# Replacements in an antibody Fv designed against an acyl carrier protein

The target is an acyl carrier protein from Streptomycetaceae: MTDQQQPAPAIHPRLRDLLVHELRIEPDALNPTSTLAAIGLDSLAEVELSVLLTEEFGTPVTEDQITGLHTLENLNRFFISTSQEG

The starting Fv, numbered sequentially along each chain: VH: EVQLVESGGGLVKPGGSLRLSCAASGYTFEDYFIHWVRQAPGKGLEWIGYIWLLAGLIHYNEKFKTRFTISVDKAKNSAYLQMNSLRAEDTAVYYCTRDSGYNQALEYWGQGTLVTVSS VL: DIQMTQSPSSLSASVGDRVTITCRASEDIYGYLAWYQQKPGKVPKLLIYDASTLQTGVPSRFSGTGSGTDYTLTISSLQPEDVATYFCQQAVSRSSTFGQGTKLEIK

A model of the two together, with the target as the first chain:
Amino acid sequence: MTDQQQPAPAIHPRLRDLLVHELRIEPDALNPTSTLAAIGLDSLAEVELSVLLTEEFGTPVTEDQITGLHTLENLNRFFISTSQEG
Amino acid sequence: EVQLVESGGGLVKPGGSLRLSCAASGYTFEDYFIHWVRQAPGKGLEWIGYIWLLAGLIHYNEKFKTRFTISVDKAKNSAYLQMNSLRAEDTAVYYCTRDSGYNQALEYWGQGTLVTVSS
Amino acid sequence: DIQMTQSPSSLSASVGDRVTITCRASEDIYGYLAWYQQKPGKVPKLLIYDASTLQTGVPSRFSGTGSGTDYTLTISSLQPEDVATYFCQQAVSRSSTFGQGTKLEIK
């Protein structure tokens, strides 16, 4: 076992903005390994996020997709992998 | 420990079809992206597409979307690339790759399988 | 799709030289850029992710920098085993893309 962990990736700035400003999630709660519930994404907020992400990406994002991600780190990977190019 | 083994490459005539397999081991299959990437002889890397079971995502390079299909068999920890209407320019080594689990950088690569499309 | 343009397409340098290779994205990729090394006859190997973070086991003579659309891979002191083709890759969108590659040779 090494103490040489890979650095956790930064949360994408646009995802952070949506979570903090649209969903009013506390900036201090945004730890990548935290569960979505632990950062404050309850089931209602996950529905709201699915609507925001559908608009952001221009393709449907369902609540079930978000629920299945479990952690902020996976939500971030989902966001960066689904983002539209300009 | 993480291993990806491609198979199913070979010689095929133009217009034909071929199905490539990627057997994955040493990790929880659904938690990671599997990508298909190809490299024509002496050429660069060309991304084909990926699948991520956890999120239900499948995305393709538009160049291949009408002819190539990515699928998985979770029970076998395997991903597949179905290639139809093959052309000479599809001749390449085909790799499956896995991401790191926290970004989309391609950390693990299989050995590749050669597809040759020739009359 | 985000287009990735590498330069130069090839270069020759001497052992001990500092080598730089650049990669330009057609739009902001937010630092989600990876560099790969492919030695002759081998499969590609991840060197750097998130623009500047070295993959475990990669020698410290490799470094990455950049932001926005412009990114650079640097080898601080070229070694004989660094003969390879180097690729950048944007890892920020549904249509991931690679640069064309830069072939590095020793003079």

Every structure and binding outcome here comes from computation, and none from experiment.

## Trial 1

True or false: light-chain Y30F and Y49E together change predicted binding very little from the starting design.

Result: True, so the starting design remains the running best. In CDR-L1, Y30 rests against target H12, and F30 keeps that contact while also reaching P13, which suggests that the hydroxyl is dispensable. Framework position 49 makes no consistent target contact as either residue.

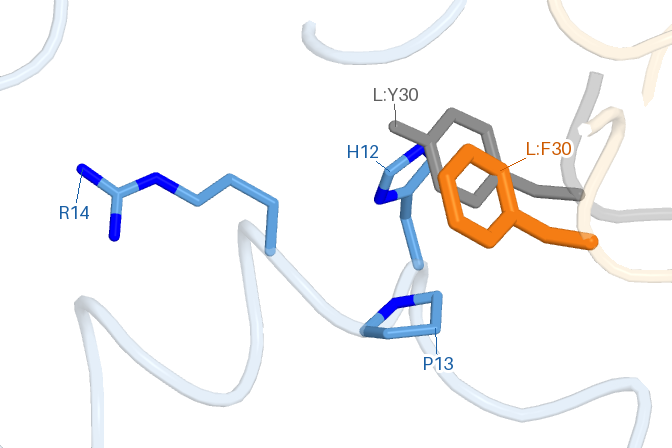
Light-chain Y30F is shown with target H12, P13 and R14, with the old side chain gray, the new one orange and the target residues blue. Throughout, dashed lines are the polar contacts of just the one model drawn; only those that persist from model to model count as bonds in the text.

## Trial 2

Could heavy-chain L57S give the binder a tighter predicted hold on the target?

Result: No, the predicted hold is far looser. In CDR-H2, L57 lies against target F78, whereas the serine variant cannot be placed reliably on the target. A small polar side chain probably makes poor cover for that aromatic ring.

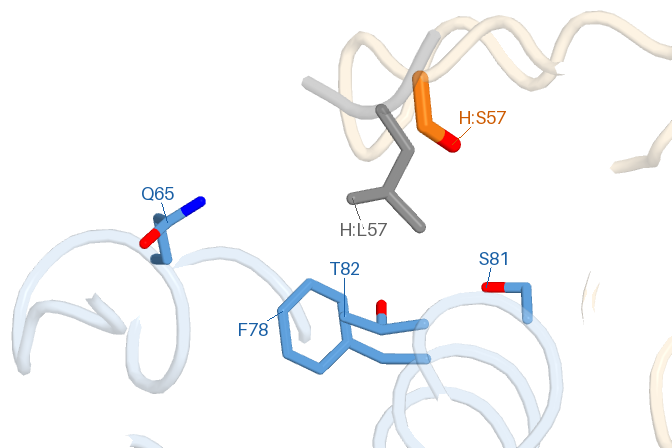
Heavy-chain L57S is shown with target Q65, F78, S81 and T82.

## Trial 3

With heavy-chain W52F and D99Q, is the binder expected to bind more tightly than the running best?

Result: No; predicted binding is much weaker. W52 in CDR-H2 nestles against target L69, N74, R77 and F78, while D99 in CDR-H3 forms a salt bridge with R77. The variant has no dependable bound arrangement. The smaller ring, the lost charge or both could be responsible.

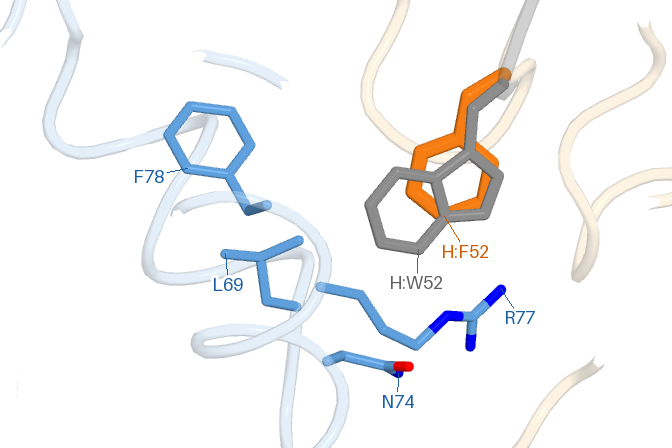
Heavy-chain W52F is overlaid on the earlier design's pose, beside target L69, N74, R77 and F78.

## Trial 4

Does heavy-chain W52Y give the target a stronger predicted partner than the running best?

Result: No, a far weaker one is predicted. Tryptophan spans target L69, N74, R77 and F78, but with tyrosine the position of the binder becomes uncertain. A single ring with a hydroxyl apparently cannot stand in for the broad indole surface.

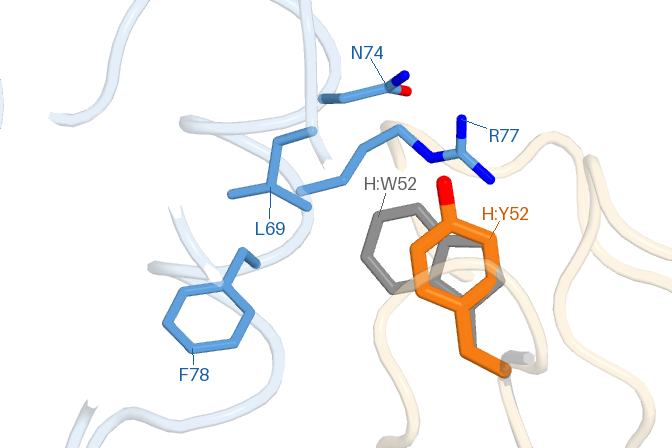
Heavy-chain W52Y is overlaid on the earlier design's pose, beside target L69, N74, R77 and F78.

## Trial 5

After heavy-chain F33Y, is the binder predicted to bind more or less avidly?

Result: Far less avidly, by the prediction. F33 in CDR-H1 presses against target R77 and S81, and the variant yields no reliable complex. The added hydroxyl may crowd this site or become buried without a hydrogen-bond partner.

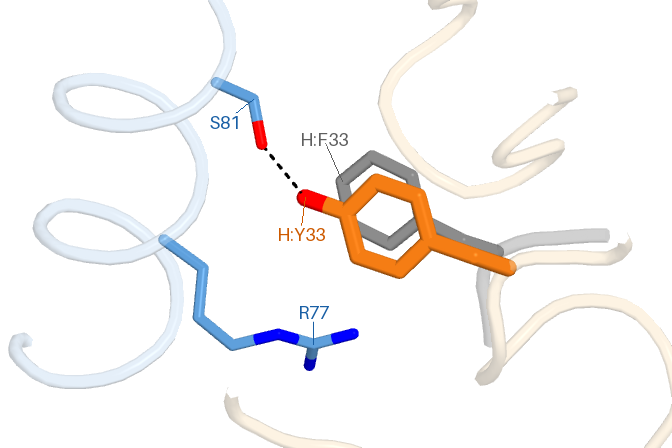
Heavy-chain F33Y is shown with target R77 and S81.

## Trial 6

True or false: compared with the running best, light-chain T56V changes predicted binding very little.

Result: True, and the replacement is not kept. Neither threonine nor valine at this CDR-L2 position stays in contact with the target, which probably explains why trading a hydroxyl for a methyl matters so little.

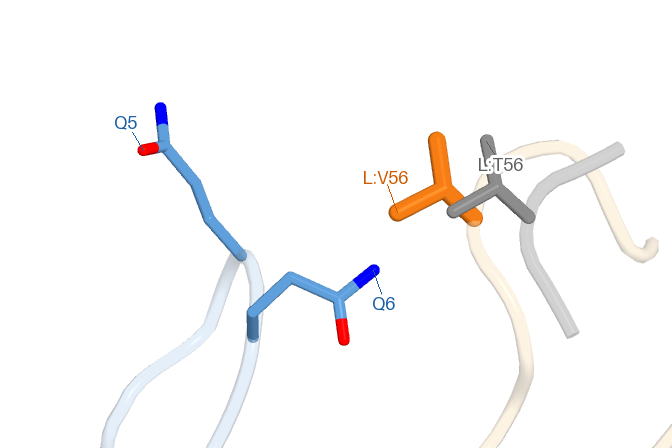
Light-chain T56V is shown with target Q5 and Q6.

## Trial 7

Could heavy-chain Q104D tighten the binder's modelled hold on the target?

Result: No, the modelled hold is much looser. Q104 in CDR-H3 leans on target S81, while the aspartate variant has no well-defined placement. Although the target's positive R77 is nearby, the short carboxylate may shed its water without gaining a good salt bridge.

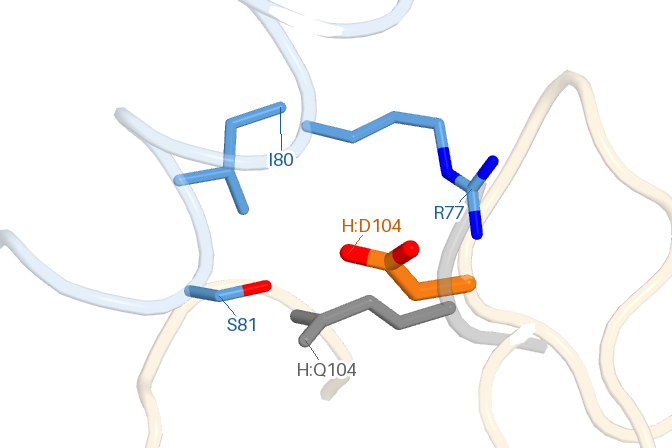
Heavy-chain Q104D is shown with target R77, I80 and S81.

## Trial 8

Is the variant with heavy-chain W52F alone expected to bind more tightly than the running best?

Result: No; predicted binding is far weaker. The tryptophan's fit against target L69, N74, R77 and F78 again gives way to an uncertain complex. This replacement is enough to account for the loss in trial 3, leaving the effect of D99Q unknown. Since tyrosine also falls short, the site seems to need the larger ring system.

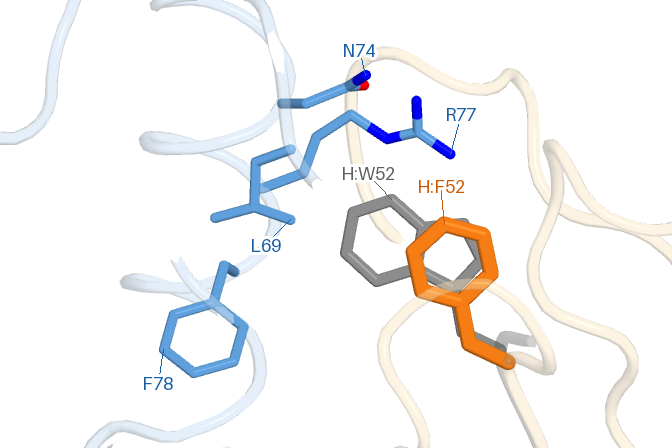
Heavy-chain W52F is overlaid on the earlier design's pose, with target L69, N74, R77 and F78.

## Trial 9

Do heavy-chain Q104M and light-chain A91G give the target a stronger predicted partner than the running best?

Result: Yes, a stronger one is predicted, and both replacements enter the running best. Where heavy-chain Q104 meets target S81, M104 lies along R77 and I80. Its flexible, nonpolar side chain plausibly suits isoleucine and the hydrocarbon stem of arginine better than glutamine or aspartate does. Position 91 in CDR-L3 only grazes target I80 before and after, and heavy-chain L57 gains contact with target T82. Neither replacement is tested alone, so the credit belongs to the pair.

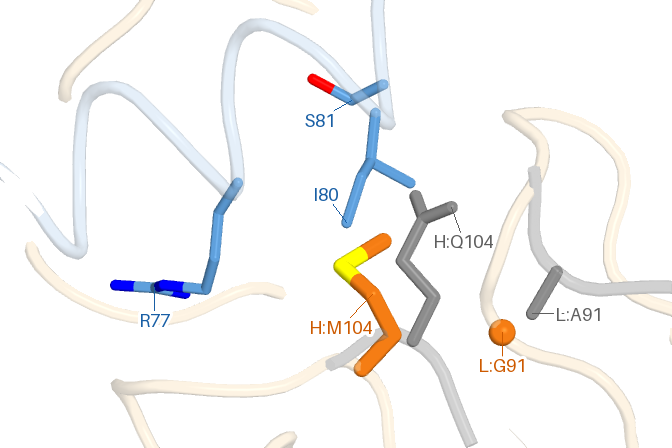
Heavy-chain Q104M and light-chain A91G are shown with target R77, I80 and S81.

## Trial 10

After light-chain G31Y, is the binder expected to bind more or less avidly?

Result: More avidly, as computed, and G31Y joins the running best. G31 in CDR-L1 only brushes target A8, whereas Y31 lies against Q6, A8 and P9. The ring probably supplies a surface for the target's N-terminal stretch that glycine cannot offer.

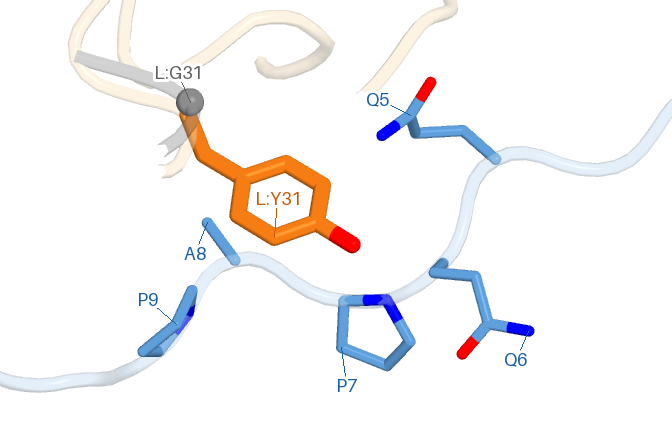
Light-chain G31Y is shown with target Q5, Q6, P7, A8 and P9.

## Trial 11

True or false: compared with the running best, heavy-chain G101Y changes predicted binding very little.

Result: False; predicted binding deteriorates sharply. Y101 in CDR-H3 keeps the glycine's backbone hydrogen bond to target R77 and adds packing and a hydrogen bond with E73. However, heavy-chain M104 loses its contacts with target R77 and I80. The bulky ring may shift the loop, costing more than its new contacts repay.

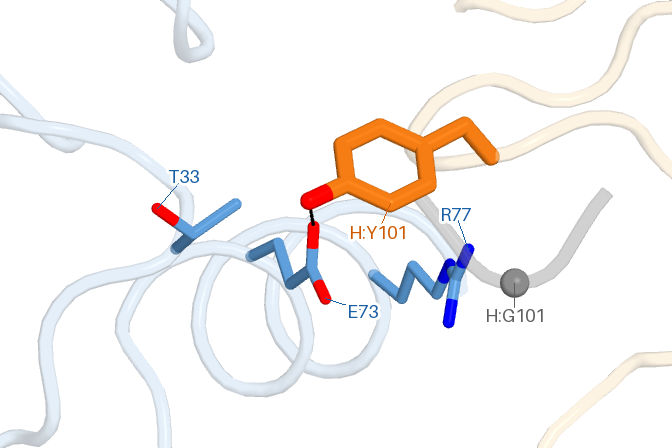
Heavy-chain G101Y is shown with target T33, E73 and R77.

## Trial 12

Could heavy-chain Y102F give the binder a tighter predicted hold?

Result: No, the predicted hold stays similar, and Y102 is retained. Either ring at this CDR-H3 position sits against target E73, so the hydroxyl seems to contribute little. Heavy-chain L57 also picks up a contact with target S81, without evident benefit.

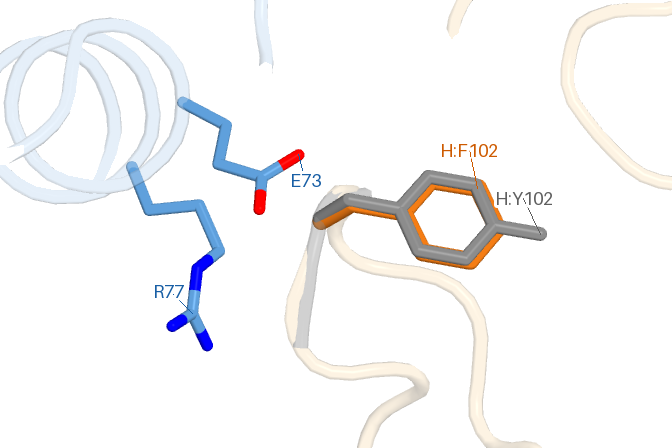
Heavy-chain Y102F is shown with target E73 and R77.

## Trial 13

Is the heavy-chain D99K variant expected to bind more tightly than the running best?

Result: No; computed binding is much weaker. The salt bridge from D99 to target R77 disappears, and K99 makes only glancing contact with S81. Heavy-chain D31 loses its backbone hydrogen bond to target R77, and heavy-chain Y102 parts from target E73. A new contact between light-chain Y32 and target P9 does not compensate. Putting a positive charge near the arginine likely unsettles the surrounding interface.

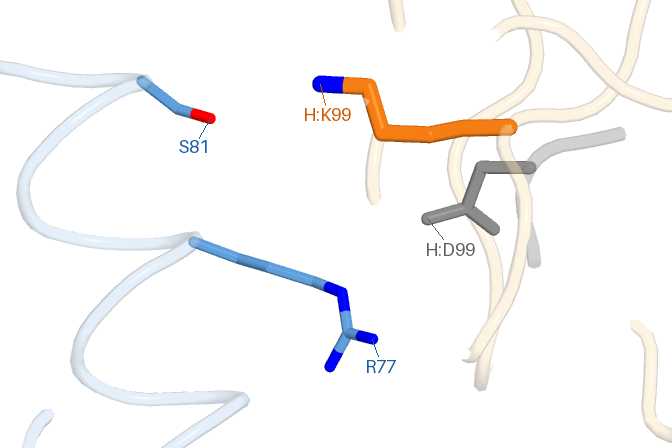
Heavy-chain D99K is shown with target R77 and S81.

## Trial 14

Does heavy-chain L54A give the target a stronger predicted partner than the running best?

Result: No, a much weaker one is predicted. L54 in CDR-H2 only skims target G68, L69 and N74, yet the alanine variant cannot be placed with confidence. Such light contacts do not explain so large a loss.

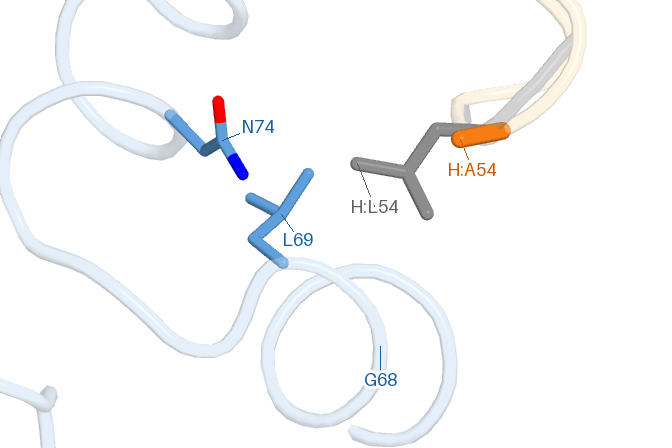
Heavy-chain L54A is overlaid on the earlier design's pose, beside target G68, L69 and N74.

## Trial 15

After heavy-chain L57I, is the binder predicted to bind more or less avidly?

Result: More avidly, by the prediction, and L57I is carried forward. L57 touches target F78 and T82, while I57 keeps only F78. Light-chain S95 gains a backbone hydrogen bond to target E85, and heavy-chain Y50 loses its hydrogen bond to the backbone of target S81. Unlike serine, isoleucine preserves nonpolar bulk, and its different branching may seat the binder better, though the contacts give no clear cause.

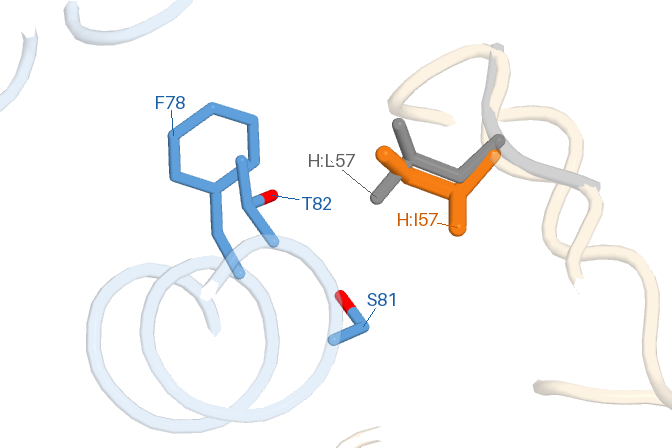
Heavy-chain L57I is shown with target F78, S81 and T82.

## The overall best design

Heavy-chain L57I and Q104M, with light-chain G31Y and A91G, give a confidently modelled complex and far better predicted binding than the start.

Its sequence is: VH: EVQLVESGGGLVKPGGSLRLSCAASGYTFEDYFIHWVRQAPGKGLEWIGYIWLLAGIIHYNEKFKTRFTISVDKAKNSAYLQMNSLRAEDTAVYYCTRDSGYNMALEYWGQGTLVTVSS VL: DIQMTQSPSSLSASVGDRVTITCRASEDIYYYLAWYQQKPGKVPKLLIYDASTLQTGVPSRFSGTGSGTDYTLTISSLQPEDVATYFCQQGVSRSSTFGQGTKLEIK

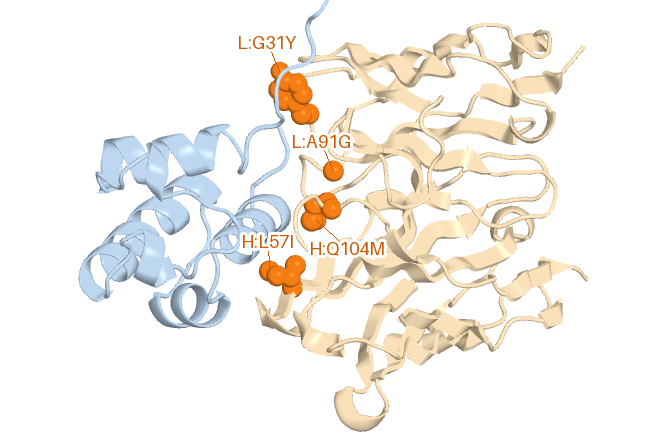
The whole final complex is shown with the target pale blue, the binder pale orange and the side chains that differ from the start as orange spheres.

## What this target wants from a binder

The predictions favor a heavy chain built around target R77, F78 and S81. Target R77 takes a salt bridge from heavy-chain D99, backbone hydrogen bonds from heavy-chain D31 and G101, and aromatic cover from heavy-chain F33 and W52. Nonpolar side chains are favored nearby on the heavy chain: leucine at 54, isoleucine at 57 against target F78, and methionine at 104, tested only alongside light-chain G91. Either tyrosine or phenylalanine serves at heavy-chain 102.

In the final model, light-chain Y30 and Y32 engage target H12, P13, N76 and I80, while light-chain R94 and S95 meet target E85. Tyrosine is favored over glycine at light-chain 31, although its N-terminal contacts are not among the final model's main ones.

The predictions argue against several heavy-chain changes: a smaller ring at 52, an added hydroxyl at 33, small side chains at 54 or 57, a positive charge at 99, a bulky ring at 101 and aspartate at 104.